Interviewer: The target is a DUF1330 domain-containing protein from Rhodobacterales: MAYVYVNLVLEDPETMAAYREKAGAALQKHGAKPLVSTPQQTVIEGTRDETGIGVILQFPDVEAAKAWIEDPELQETHALRRAAGQSAITLLA

The starting nanobody is: EVQLLESGGGEVQPGGSLRLSCAASGFTFSNGLMSWYRQAPGKQREWVSTINWGGRTFYAESVKGRFTISRDNAKNTLYLQMSSLRAEDTAVYYCAKEDPESPEWFVKGELYWGQGTLVTVKP

A model of the two together, with the target as the first chain:
Amino acid sequence: MAYVYVNLVLEDPETMAAYREKAGAALQKHGAKPLVSTPQQTVIEGTRDETGIGVILQFPDVEAAKAWIEDPELQETHALRRAAGQSAITLLA
Amino acid sequence: EVQLLESGGGEVQPGGSLRLSCAASGFTFSNGLMSWYRQAPGKQREWVSTINWGGRTFYAESVKGRFTISRDNAKNTLYLQMSSLRAEDTAVYYCAKEDPESPEWFVKGELYWGQGTLVTVKP
């Protein structure tokens, strides 16, 4: 199992809705699913960049996570996510 | 169950103002991402405005500066203050709710919709 942390500071709800229409199929193509979503994050220790929506994604392995982000067929979908807000994605591996 | 009930619609002259309300129940309102949509006769439903759980607001370009979205978490009520109304604002206005606490939200959750309230701006 591999886990991916998404921090998304929403800037464009309409574009976010467009991304969400495609995000499920894109994750399923690589065997992934969202485990946790939270509307707001609280920094308990330290300083970090602005936080927004927090998501934990589960992938079968690290290779699936990399394949998902690098998939040539998904680049337009990933562009929608980046246009919807400040999207930062960290692989916990 | 989630229930959303819009009110405050009616007829108004160009340049006039209206305040729409949406009474919400069946969920934790303060966590909701709340939106207004509208649908003019013969057109597709279009996004108008969104307010997030932290109170940040977002507007379609066509309504910026004229409409103000707000929420009252103590009363579980979403508002849309509309001013400088134009004939092209004539539509049925819908309150909508998303659930960002659900993992399915990130990959597409269904929106919960109200029944709508009609706003008519006279020619």

How does it sit?

Designer: With each chain numbered sequentially, the binder's CDR3 lays W105, F106 and V107 against the target helix spanning M16 to G24, while its E98 forms a salt bridge with target R20. CDR2 reaches target P13 and P39. All structures and binding changes here are computed, not measured.

Interviewer: What comes of W53L, F106M and V107I?

Designer: This candidate is a poorer predicted binder. It gives up the rings that meet target P39 and I53 from position 53, and M16 and Y19 from 106. Lost aromatic surface may matter, but no reliable pose emerges to show it.

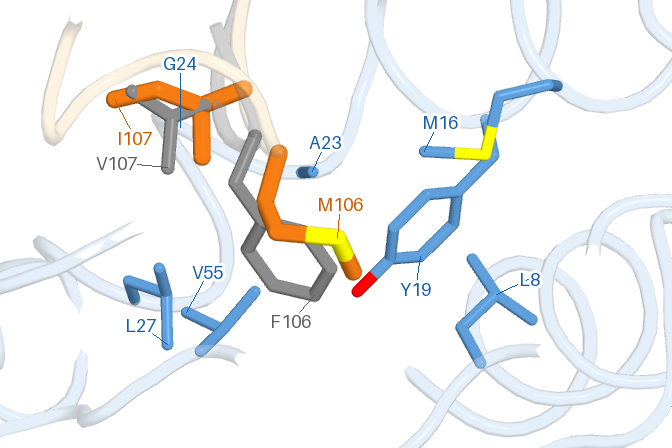
F106M and V107I near target M16, Y19 and G24, with old side chains gray, new ones orange and target residues blue. Only one of the repeated predictions is pictured each time, with dashes for its possible hydrogen bonds; some don't hold up in repeat predictions, and the text doesn't count them.

Interviewer: And P103W with W105E?

Designer: They are predicted to destabilize the complex. The proline rests on target P34 and L35, the original tryptophan on M16, R20 and I53. Glutamate may suit that largely greasy patch badly, though the new placement is uncertain.

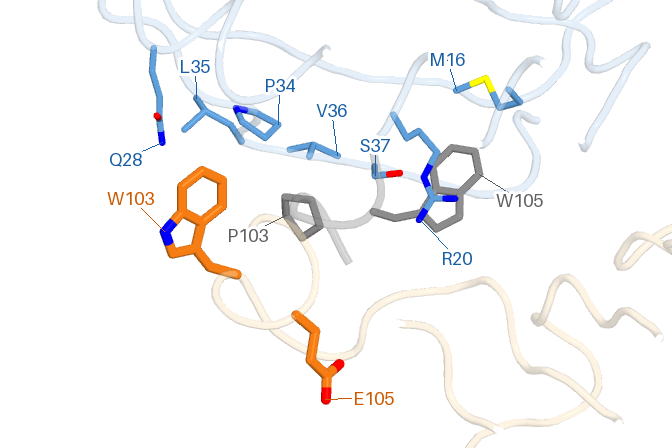
P103W and W105E, laid onto the earlier pose, near target M16, R20 and P34.

Interviewer: How about S102G, W105P and K108A?

Designer: That is a far poorer predicted binder, with no dependable pose. The serine and lysine only graze the target, whereas binder W105 hydrogen-bonds to target R20 through its backbone. Proline lacks both the aromatic ring and a backbone NH, a plausible cost.

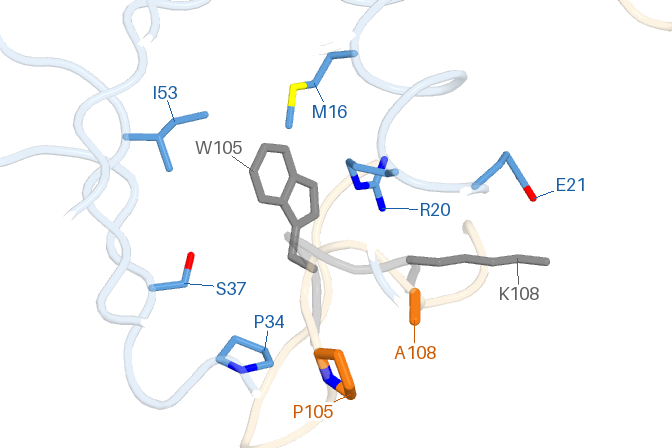
W105P and K108A, overlaid on the earlier pose, near target M16 and R20.

Interviewer: What do R56K, E101S and F106W do?

Designer: They are predicted to stabilize the complex greatly, making this the running best. The lysine loses arginine's hydrogen bond to target L10, and the serine only brushes target P39. Tryptophan keeps target V6, M16, Y19 and V55, trading L57 for L8 and I53. Its larger ring may fill this hydrophobic pocket better, though the swaps arrive together.

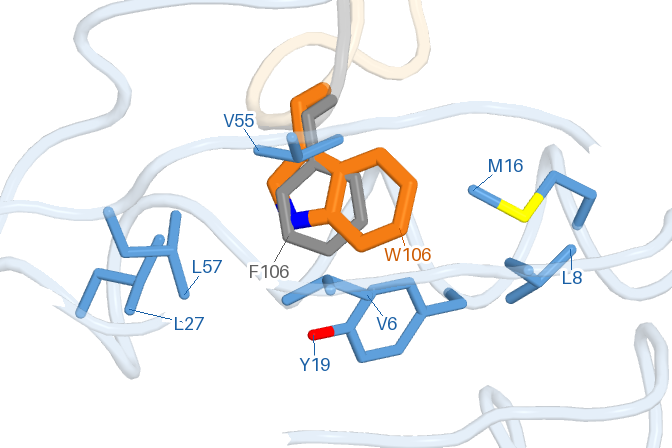
F106W among target V6, L8, M16, Y19 and V55.

Interviewer: From there, N31D and V107Y?

Designer: The result is a poorer predicted binder, although aspartate gains a hydrogen bond to target Q40. Tyrosine keeps target P34 but exchanges G24 for Q28, so it may be too bulky to settle against the helix.

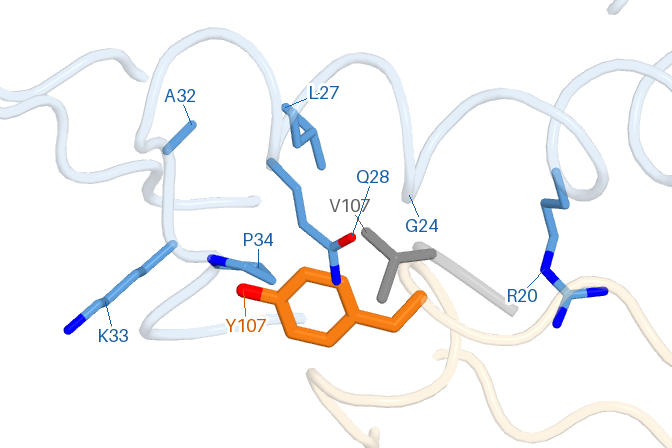
V107Y near target G24, Q28 and P34.

Interviewer: What about V107N with G109N?

Designer: The pair is predicted to destabilize the complex. Valine's packing against target G24 and P34 gives way to glancing contact, position 109 stays peripheral, and binder P103 loses target V36. A polar amide probably replaces valine's hydrocarbon poorly.

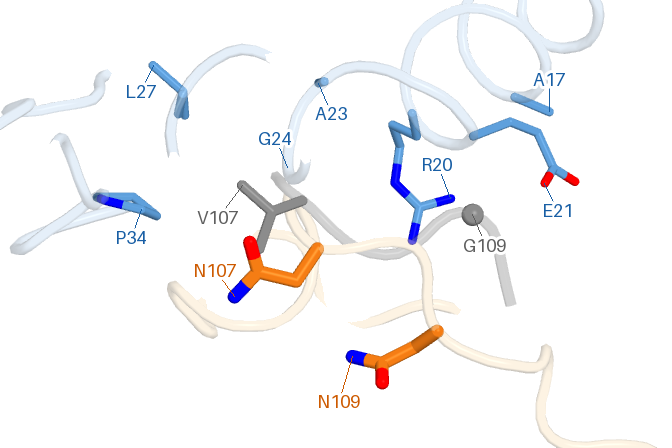
V107N and G109N near target R20, G24 and P34.

Interviewer: And L33Q, S102T and V107T?

Designer: Together they give a far poorer predicted binder. Glutamine loosens leucine's contact with target L10, while both threonines keep their predecessors' contacts. Polar groups against nonpolar surfaces may be costly, but the contacts hardly explain so large a drop.

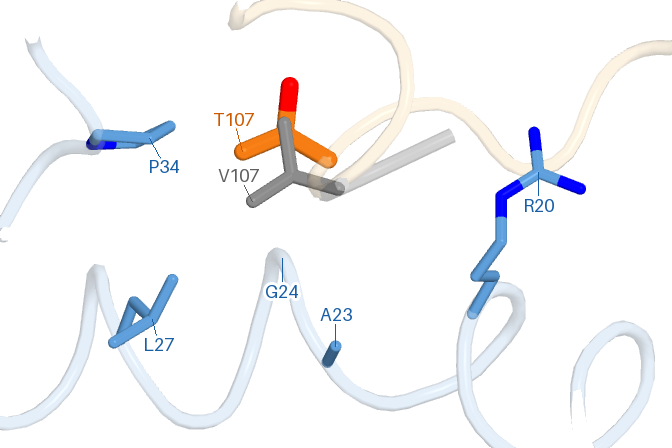
V107T near target G24 and P34.

Interviewer: How do F58I and E98D fare?

Designer: They are predicted to destabilize the complex severely. Aspartate retains the salt bridge to target R20, but isoleucine keeps only target E11, losing L10 and P13. That suggests the flat phenylalanine ring matters, without clearing the shorter acid.

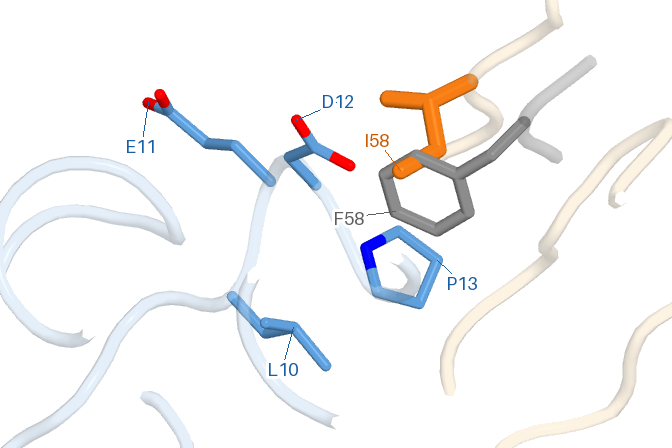
F58I near target L10, E11 and P13.

Interviewer: What happens with N31L and G54N?

Designer: This is a better predicted binder and becomes the running best. Where the old asparagine skims target P39, leucine lies against both P39 and Q40, plausibly adding nonpolar burial. Position 54 makes no lasting contact either way.

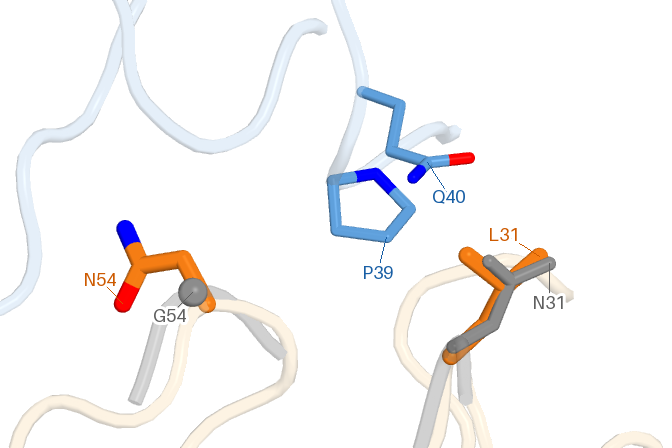
N31L and G54N with target P39 and Q40.

Interviewer: Then L33V and E98Y?

Designer: The complex is predicted to be much less stable. Valine loses target L10, and neutral tyrosine cannot keep the salt bridge to target R20. The pose shifts, and binder K108 loses its backbone hydrogen bond to that arginine, so the charge pair may help position CDR3.

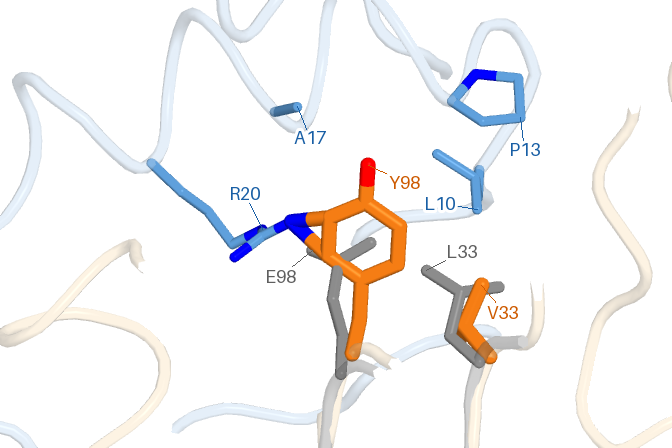
E98Y and L33V with target L10, P13 and R20.

Interviewer: What of L31N with S101F?

Designer: Predicted binding is about unchanged, so the running best stays. Position 31 lets go of target P39 and Q40, while phenylalanine covers both in place of serine's light touch. One swap may offset the other.

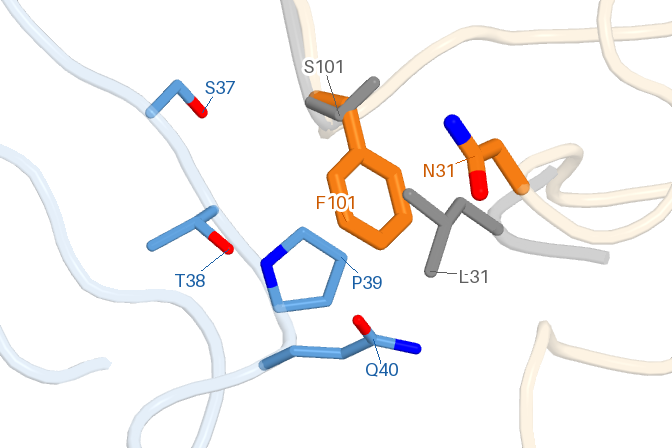
S101F and L31N with target P39 and Q40.

Interviewer: And W53Q with G109Y?

Designer: That candidate is a far poorer predicted binder. Glutamine meets target Q40 but forfeits tryptophan's packing on P39 and I53 and its hydrogen bond to the P39 backbone. Tyrosine gains target A17 and E21, and other contacts rearrange, apparently without compensating.

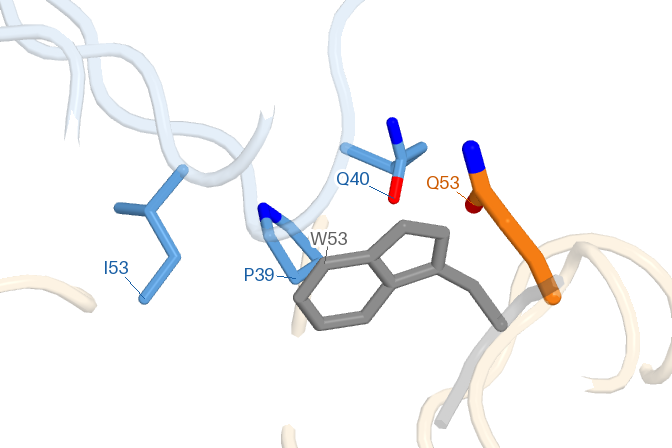
W53Q near target P39, Q40 and I53.

Interviewer: Where do L33Q, P100G and P103I lead?

Designer: They are predicted to destabilize the complex sharply, leaving no trustworthy pose. The leucine covers target L10, and the prolines lie along the target's P34 to P39 stretch. Removing their rigid rings may also loosen CDR3.

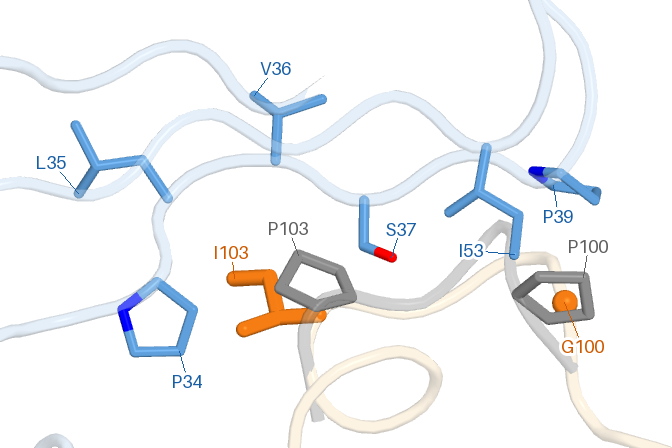
P103I and P100G near target P34, S37 and P39.

Interviewer: How about S102D and V107L?

Designer: They are predicted to stabilize the complex, and both enter the running best. Position 102 still only grazes target S37. Leucine keeps target P34 and reaches L27 instead of G24, perhaps a better hydrophobic match, although binder W105 loses target M16.

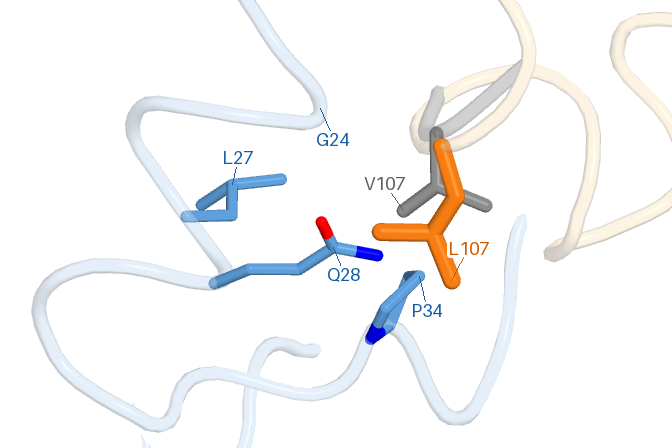
V107L near target G24, L27 and P34.

Interviewer: What follows from F58I with P103Y?

Designer: A far poorer predicted binder, whose pose is unresolved. The phenylalanine covers target E11 and P13, the proline target P34 to V36. Both candidates carrying F58I suffer, but neither isolates it.

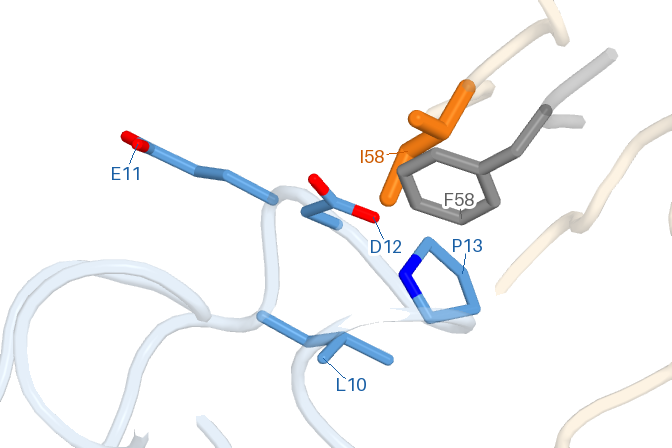
F58I near target E11 and P13.

Interviewer: And P100N with W106Y?

Designer: These are predicted to destabilize the complex greatly. Asparagine loses proline's contact with target I53 and its backbone hydrogen bond to S37. Tyrosine stays in the pocket but loses target P34 and the backbone bond to G24. The pose shifts and binder L31 and L33 lose their packing, suggesting that the original pair helps seat the nanobody.

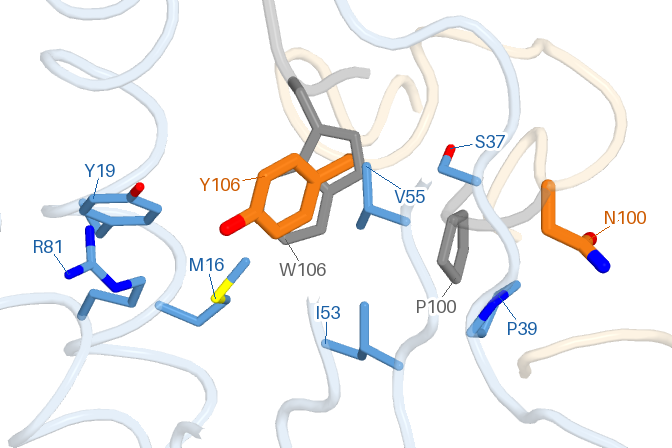
W106Y and P100N near target M16, Y19, S37 and P39.

Interviewer: Which design comes out best overall?

Designer: The one carrying N31L, G54N, R56K, E101S, S102D, F106W and V107L. It is a far better predicted binder than the start, with a confidently modelled interface: EVQLLESGGGEVQPGGSLRLSCAASGFTFSLGLMSWYRQAPGKQREWVSTINWNGKTFYAESVKGRFTISRDNAKNTLYLQMSSLRAEDTAVYYCAKEDPSDPEWWLKGELYWGQGTLVTVKP

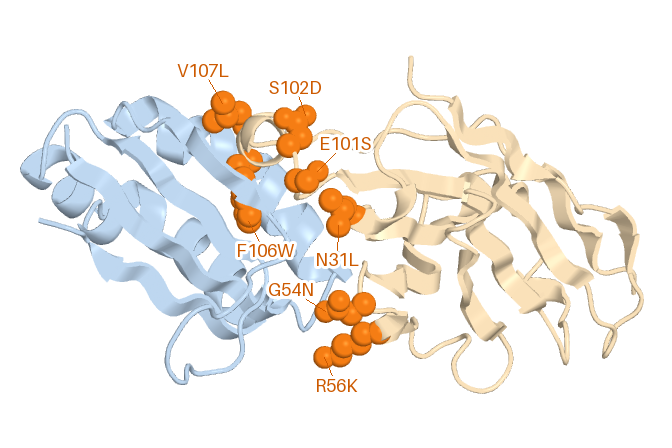
The whole final complex, target pale blue and binder pale orange, with side chains that differ from the start as orange spheres.

Interviewer: So what does this target want from a binder?

Designer: No swap appears alone, so individual roles are inferred. The predictions favor a hydrophobic CDR3: tryptophan at 106 against target M16, Y19 and V55, tryptophan at 105 beside target R20, leucine at 107 reaching target L27, and prolines at 100 and 103 along the strand. Glutamate at 98 supplies the charge partner for target R20.

Around that core, they favor binder W53 and L31 on target P39, binder F58 on target P13, and binder L33 on target L10. They disfavor candidates that shrink those aromatics, replace the prolines, break the salt bridge, or put polar side chains at 33 or 107.